The target in this design run was a protein from Clostridia containing a stress-response A/B barrel domain, and the sequence used may represent just one domain of it. The binding site lay where a helix runs beside a beta strand, offering both side chains to nestle against and backbone groups to hydrogen-bond with.

Target sequence: MVRHIIFWTFSDKVNDSNRKEVLKMMSDSVKNLVGKIPGLIKAEIGENFADSDCDFVFYAEFERMENIPAFQVHPLHIAHKERSAPYVKTRFVADYVSE

The binder was a 124-residue nanobody, numbered here sequentially along its chain rather than by an antibody scheme.

Starting design: QVQLVESGGSLVQPGGSLRLSCAASGRGRSPFVIGWFRQAPGKEREFVAAINLLSGSTNYADSAKGRFTLSRDNTKNTVYLQMNSLKPDDTAVYYCAANLENDDSPDPSKYDYWGQGTQVTVSS

The predicted pose of the binder on its target:
Amino acid sequence: MVRHIIFWTFSDKVNDSNRKEVLKMMSDSVKNLVGKIPGLIKAEIGENFADSDCDFVFYAEFERMENIPAFQVHPLHIAHKERSAPYVKTRFVADYVSE
Amino acid sequence: QVQLVESGGSLVQPGGSLRLSCAASGRGRSPFVIGWFRQAPGKEREFVAAINLLSGSTNYADSAKGRFTLSRDNTKNTVYLQMNSLKPDDTAVYYCAANLENDDSPDPSKYDYWGQGTQVTVSS
């Protein structure tokens, strides 16, 4: 099983008044991909509560490593990225294999 | 951290075309924007174009509009600059640069990492 994790920071379009709404939109958007993108087993958004350079996390599980490049170009994932793009500033990616 | 390698620079005749490539690799935060800049001898670096790697949106300098086109291959971490209708004034070293933030600014100070450059020469 392959894990794909992205640590995100919010753009300045996210503030105290819309943060929950933005997180809900992103969470619903990524959960909707499961069962529609081949090899994608799990997808979730989590808000970071640690004191660190990260506002939220995208966590995904794939069957195989080859599923990640296919996911990157999949139209549903591209639509998710376009929908989320105004609200994000920086990202850091980690991929690893675990059983 | 982020490493950028340009390729495709060449000698061409006026009116010709070239495609430049920028391959991104390395560790750390992922680039958000890839920009192209150019520098002619004795001049400062000049913004050419930028592409947002998340949204796909593009920003072109006036000198590039209508002649140059950015594109990307999401599977290869590669950005392309297609340059058509080349003029002698386009002669320069072309650099790709990465901004780690979601900002397609034409300001070179916003870009955290730079490639070594590829020479484009437009001459008869």
């Amino acid at each position: 099983m392959v894990r794909h994790i992205i640590f995100w920071t919010f753009s300045d379009k996210v503030n105290d008044s819309n943060r929950k709404e933005v997180l809900k939109m992103m969470s619903d958007s990524v959960k909707n991909l499961v069962g529609k993108i081949p090899g994608l087993i799990k997808a979730e958004i989590g808000e970071n509560f640690a004191d660190s350079d990260c506002d939220f996390v995208f966590y995904a599980e794939f069957e195989r490593m080859e599923n990640i490049p296919a996911f990157q170009v999949h139209p549903l994932h591209i639509a998710h990225k376009e929908r989320s793009a105004p609200y994000v500033k920086t990202r850091f990616v980690a991929d690893y294999v675990s059983e | 951290q982020v490493q950028l390698v340009e390729s495709g620079g060449s000698l061409v005749q006026p009116g010709g075309s070239l495609r430049l490539s920028c391959a991104a690799s390395g560790r750390g935060r992922s680039p958000f924007v890839i920009g192209w800049f150019r520098q002619a001898p004795g001049k400062e670096r000049e913004f050419v174009a930028a592409i947002n790697l998340l949204s796909g949106s593009t920003n072109y300098a006036d000198s590039a509009k209508g002649r140059f086109t950015l594109s990307r291959d999401n599977t290869k971490n590669t950005v392309y600059l297609q340059m058509n209708s080349l003029k002698p004034d386009d002669t320069a070293v072309y650099y790709c640069a990465a901004n780690l933030e979601n900002d397609d600014s034409p300001d070179p100070s916003k870009y955290d990492y730079w490639g070594q450059g590829t020479q484009v020469t437009v001459s008869s």

Initially, the nanobody's CDR1 loop lay along the target's strand at Lys89 to Phe92, CDR2 met the helix at Lys81 and Ala85, and CDR3 reached the stretch from Ala85 to Lys89. Each trial edited the current lead, meaning the best design so far. All structures and binding outcomes here were computed, not measured.

## Trial 1: Position 30

With serine 30 changed to aspartate in CDR1, the binder likely ranked alongside the starting design. Both residues rested against the target's Arg91, but aspartate lacked serine's backbone hydrogen bond to it and formed no salt bridge. The edit was not kept.

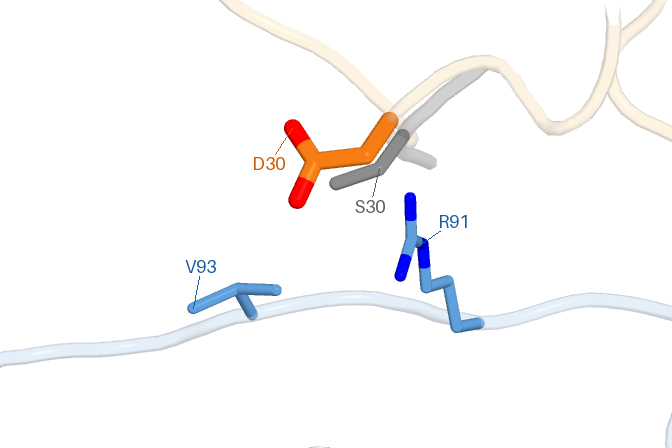
Serine 30 to aspartate near target Arg91 and Val93, with the old side chain gray, the new one orange and target residues blue. Each close-up shows one of several predicted models, with close polar atoms joined by dashes; the text goes by what most predictions agree on, which may be fewer bonds.

## Trial 2: Position 32

Changing phenylalanine 32 to methionine in CDR1 appeared to boost predicted binding greatly. The ring had touched target Trp8, Val88, Lys89 and Thr90; methionine kept Trp8 and Lys89 and reached Arg91. A flexible, greasy chain may have fitted here better than a rigid ring. This became the current lead.

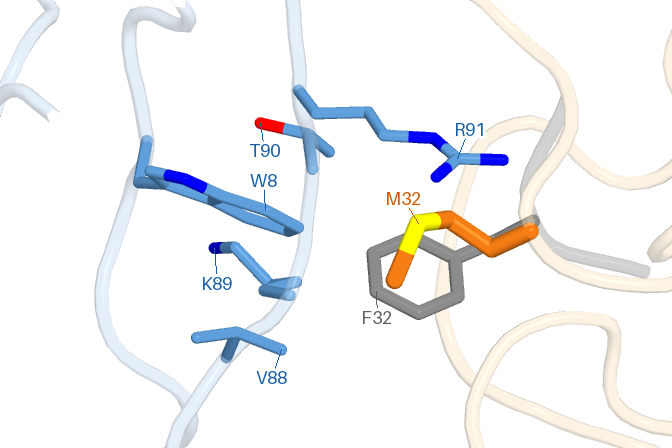
Phenylalanine 32 to methionine, with target Trp8 and Val88 through Arg91.

## Trial 3: Positions 100 and 102

With leucine 100 to glutamate and asparagine 102 to leucine in CDR3, the modelled binder engaged the target less well than the current lead. Position 100 remained peripheral. Leu102 kept a backbone bond to target Lys89 but lost asparagine's hydrogen bonds to the backbone of Ala85 and Val88. Either edit could have been responsible, and both were dropped.

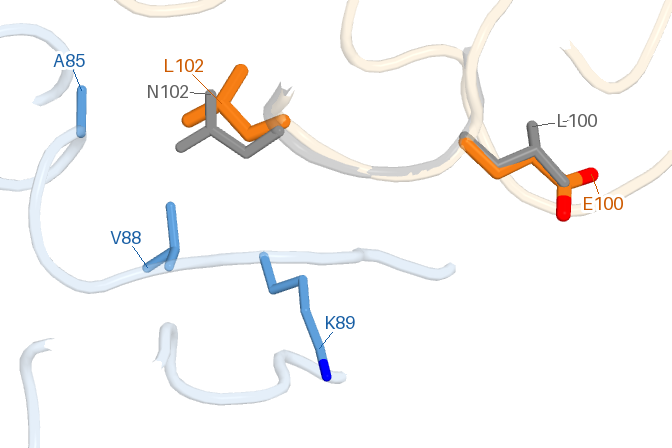
Asparagine 102 to leucine and leucine 100 to glutamate, near target Ala85, Val88 and Lys89.

## Trial 4: Positions 30 and 101

Engineering in serine 30 to arginine and glutamate 101 to lysine made the binder a looser predicted partner. Their contacts with target Arg91 and Lys89, respectively, became marginal, and the binder's Met32 left target Trp8. Adding positive charge beside two positive residues plausibly hurt. Neither edit stayed.

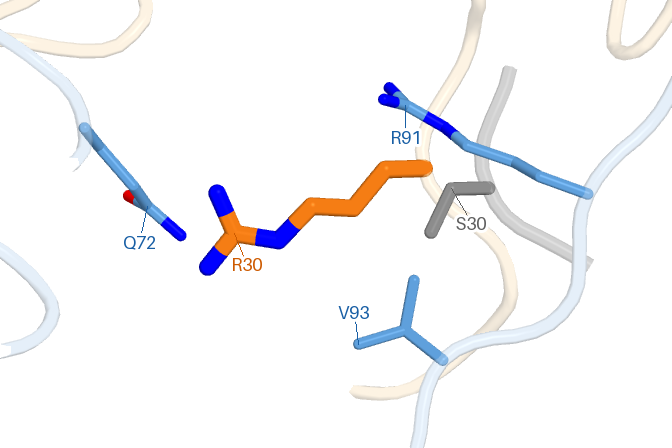
Serine 30 to arginine, with target Gln72, Arg91 and Val93.

## Trial 5: Positions 28 and 102

The variant combining glycine 28 to alanine in CDR1 with asparagine 102 to phenylalanine was predicted to bind far worse. No reliable arrangement of the complex emerged, so contacts could not explain the result. A bulky ring at 102 was one possible culprit. The pair was discarded.

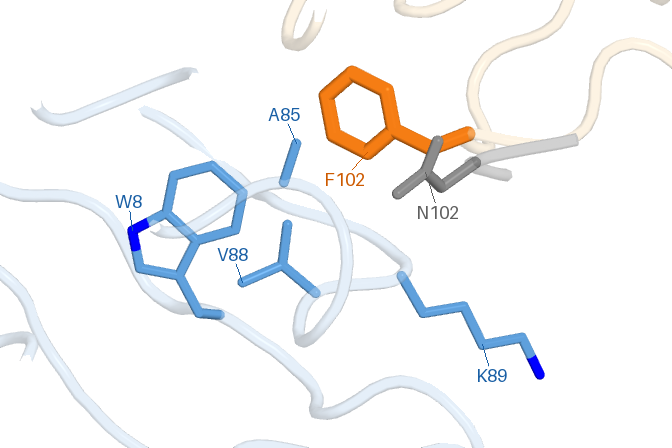
Asparagine 102 to phenylalanine, with target Trp8, Ala85, Val88 and Lys89.

## Trial 6: Positions 53 and 55

Under leucine 53 to glutamine and serine 55 to tyrosine in CDR2, predicted binding was about the same. Position 53 still only grazed the target. Tyr55 settled against target Glu82 and Ala85, which serine had merely brushed, and the binder's Leu54 gained a backbone hydrogen bond to target Lys81. The extra contact brought no net benefit, and the current lead stood.

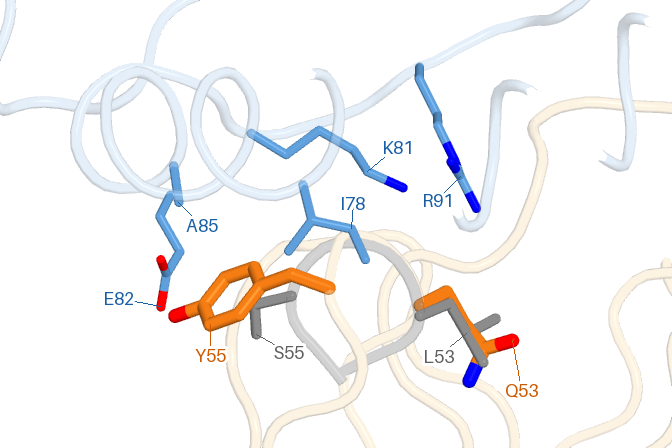
Serine 55 to tyrosine and leucine 53 to glutamine near target Lys81, Glu82, Ala85 and Arg91, with the old binder overlaid on the new pose.

## Trial 7: Position 28

With glycine 28 to asparagine, the binder likely ranked below the current lead. Both residues only skimmed target Phe92, so the contacts offered little explanation. Glycine stayed.

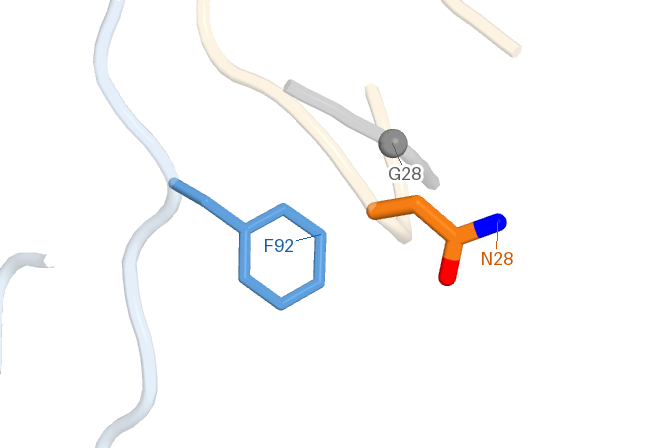
Glycine 28 to asparagine beside target Phe92.

## Trial 8: Positions 30 and 54

Serine 30 to aspartate, together with leucine 54 to tyrosine in CDR2, appeared to strengthen predicted binding. Leucine had touched target Trp8 and Ala85; tyrosine added Lys81, Val88 and a hydrogen bond to Ser84. Asp30 went beyond serine's contact with target Arg91, hydrogen-bonding to the backbone there and at Val93.

Aspartate alone had been neutral in the starting design, which pointed toward tyrosine, although the background had since changed. Both edits entered the current lead.

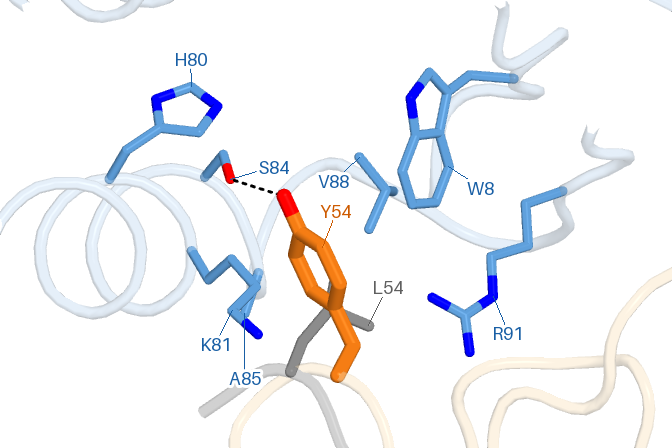
Leucine 54 to tyrosine among target Trp8, Lys81, Ser84, Ala85 and Val88.

## Trial 9: Position 101

With glutamate 101 to leucine in place, the target was engaged less well in the prediction. Both side chains lay against target Lys89, but leucine had no negative charge to complement it. That suggested an electrostatic role for glutamate, even without a modelled salt bridge. Glutamate was retained.

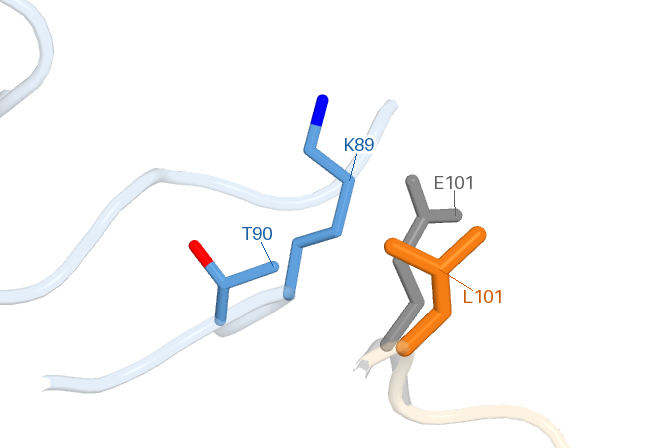
Glutamate 101 to leucine beside target Lys89 and Thr90.

## Trial 10: Positions 28 and 31

Introducing glycine 28 to aspartate and proline 31 to phenylalanine in CDR1 made the binder a tighter predicted partner. Asp28 made no lasting contact, and Phe31 simply preserved proline's backbone hydrogen bond to target Arg91.

The larger change was in the binder's Arg29, which gave up bonds to target Asp53 and Thr90 for a salt bridge with Asp95, contact with Val93 and a backbone bond to Arg91. The edits may therefore have worked by reshaping the loop. Both were carried forward in the current lead.

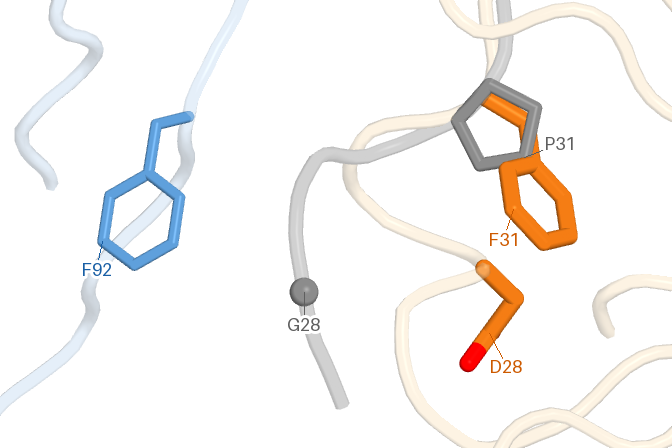
Proline 31 to phenylalanine and glycine 28 to aspartate, with target Phe92.

## Trial 11: Positions 31 and 54

The variant with phenylalanine 31 to tryptophan and tyrosine 54 to valine was predicted to bind much worse. Valine, probably too short to span tyrosine's site, kept only target Ala85. Trp31 lost the backbone bond to target Arg91, and the binder's Arg29 lost its newly gained contacts. With two loops disturbed, blame could not be divided. Neither edit was kept.

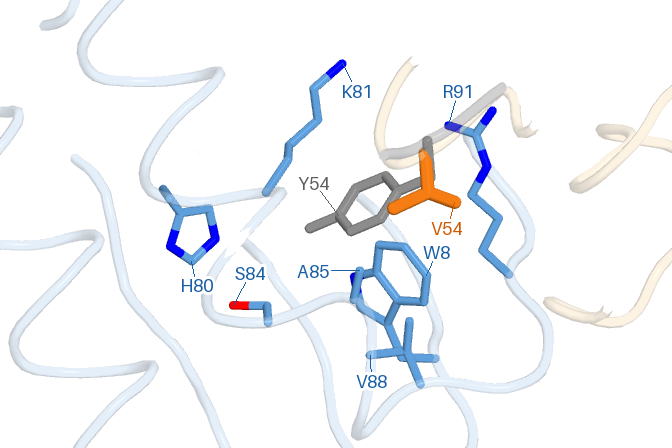
Tyrosine 54 to valine among target Trp8, Lys81, Ser84, Ala85 and Val88.

## Trial 12: Positions 53 and 101

Under leucine 53 to tryptophan and glutamate 101 to tyrosine, predicted binding fell sharply. Position 53 remained marginal and Tyr101 kept glutamate's contacts with target Lys89 and Thr90, though the binder's framework residue Asn74 left target Val73. Lost charge or added bulk may have mattered, but the contacts hardly explained so large a drop. The current lead stood.

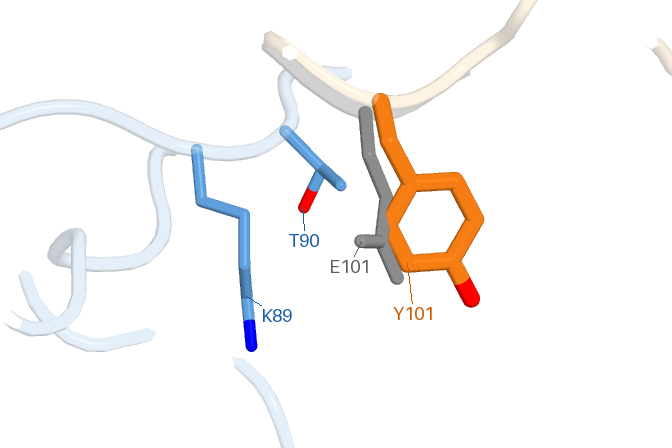
Glutamate 101 to tyrosine beside target Lys89 and Thr90.

## Trial 13: Positions 30 and 102

With aspartate 30 to glutamate and asparagine 102 to tyrosine, the binder likely ranked far below the current lead. Glu30 had the same charge but lost the hydrogen bond to the target's Val93 backbone and the close fit against Arg91 and Phe92, suggesting that length mattered. Tyr102 retained only the backbone bond to target Lys89. Both were dropped.

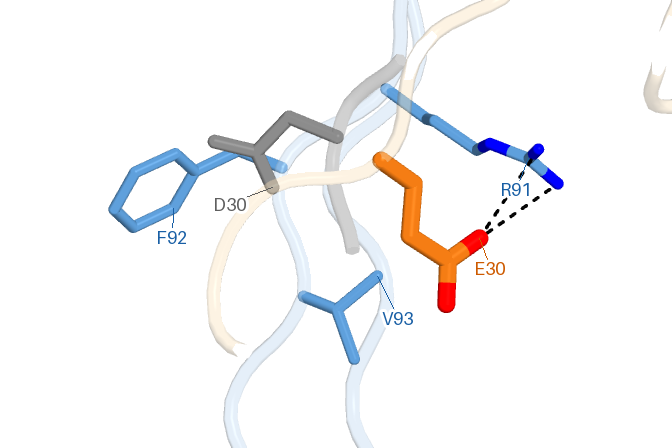
Aspartate 30 to glutamate, with target Arg91, Phe92 and Val93.

## Trial 14: Positions 100 and 102

Leucine 100 to methionine plus asparagine 102 to alanine appeared neutral for predicted binding. Position 100 stayed peripheral. Ala102 lost the hydrogen bonds to target Ala85 and Val88 but still nestled against Lys89 and bonded to its backbone. Since every bulkier replacement had appeared in a poorer design, compactness at 102 may have mattered more than the lost bonds. The current lead was unchanged.

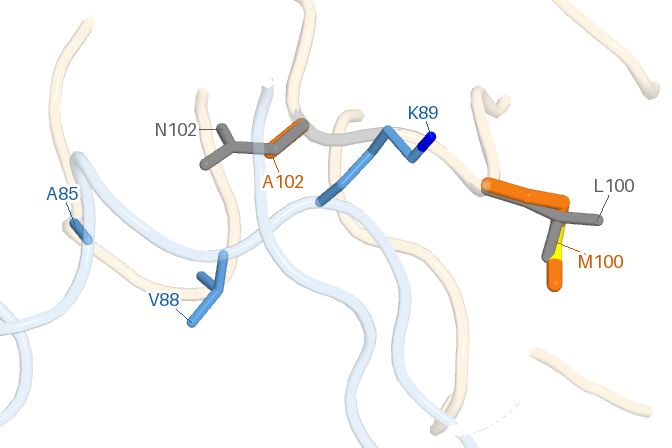
Asparagine 102 to alanine and leucine 100 to methionine, near target Ala85, Val88 and Lys89.

## Trial 15: Positions 31 and 55

With phenylalanine 31 to methionine and serine 55 to aspartate in place, the modelled binder engaged the target less well. Met31 lost the bond to target Arg91, and the binder's Arg29 swung from target Asp95 back to Asp53, hinting that Phe31 helped organize the loop. Asp55 gained contact with target Ala85 but also put negative charge near Glu82. Neither was adopted.

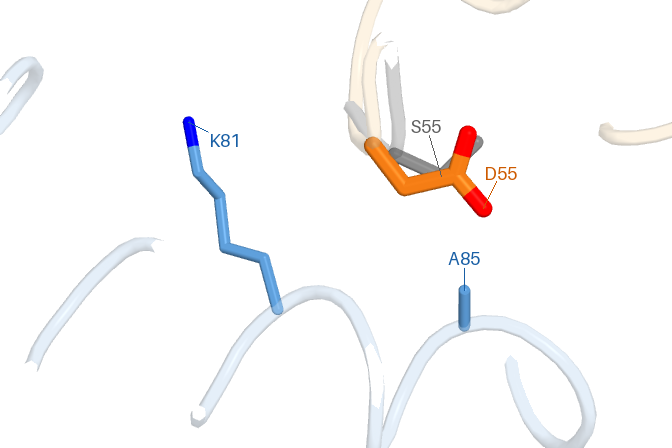
Serine 55 to aspartate near target Lys81 and Ala85.

## Trial 16: Positions 29 and 31

Changing both arginine 29 and phenylalanine 31 to asparagine made the binder a far looser predicted partner. The pose shifted, moving both positions toward target Lys89. The salt bridge to target Asp95 vanished, Asp30 lost its bond to target Val93, and Met32 left target Trp8. New hydrogen bonds from Asn31 to the target backbone apparently could not compensate. Both edits were discarded.

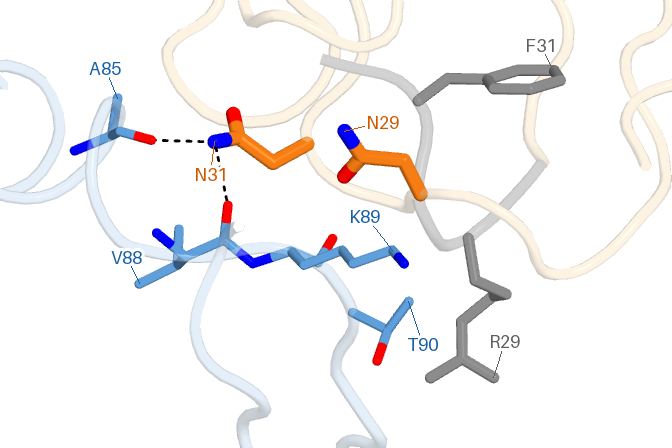
Arginine 29 and phenylalanine 31 to asparagine near target Ala85, Val88, Lys89 and Thr90, with the old binder overlaid on the new pose.

## Trial 17: Positions 30 and 54

The variant with aspartate 30 to serine and tyrosine 54 to phenylalanine was predicted to bind far worse. Phe54 kept tyrosine's neighbors but, lacking a hydroxyl, could not hydrogen-bond to target Ser84. Ser30 lost the bond to target Val93 and only brushed the strand. Either polar contact, or both, may have been important. The current lead stood.

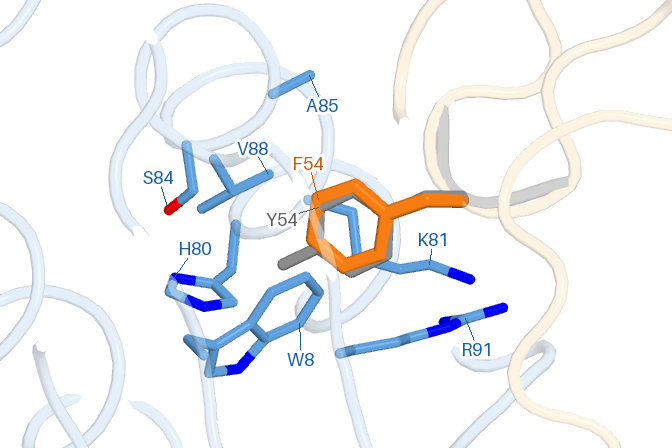
Tyrosine 54 to phenylalanine among target Trp8, Lys81, Ser84, Ala85 and Val88.

## The resulting design

The overall best came from trial 10 and carried five edits: glycine 28 to aspartate, serine 30 to aspartate, proline 31 to phenylalanine, phenylalanine 32 to methionine and leucine 54 to tyrosine. It was predicted to bind far better than the start, with a confidently modelled interface.

Final design: QVQLVESGGSLVQPGGSLRLSCAASGRDRDFMVIGWFRQAPGKEREFVAAINLYSGSTNYADSAKGRFTLSRDNTKNTVYLQMNSLKPDDTAVYYCAANLENDDSPDPSKYDYWGQGTQVTVSS

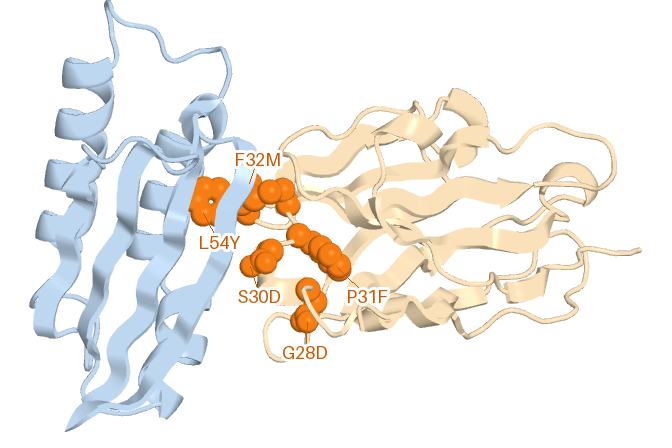
The whole final complex, with the target pale blue, the binder pale orange and side chains that differ from the start as orange spheres.

## What this target wants

The predictions favored a CDR1 that followed the target's strand from Arg91 to Asp95: arginine at 29 to reach Asp95, a short aspartate at 30 to bond with the Val93 backbone, and phenylalanine at 31, alongside Asp28, perhaps to shape the loop. Around target Trp8, they favored a flexible methionine at binder position 32 and a tyrosine at 54, whose ring lay against the helix while it hydrogen-bonded to Ser84. Facing target Lys89, they favored an acidic residue at 101 and a compact one at 102.

Designs fared worse in the predictions when they added positive charge near target Lys89 and Arg91, put bulk at binder position 102, or replaced Tyr54 or Phe31. Edits at peripheral positions 53, 55 and 100 brought no gain. Most of these preferences came from paired edits, leaving Met32 and Glu101 as the interface choices with the most direct support.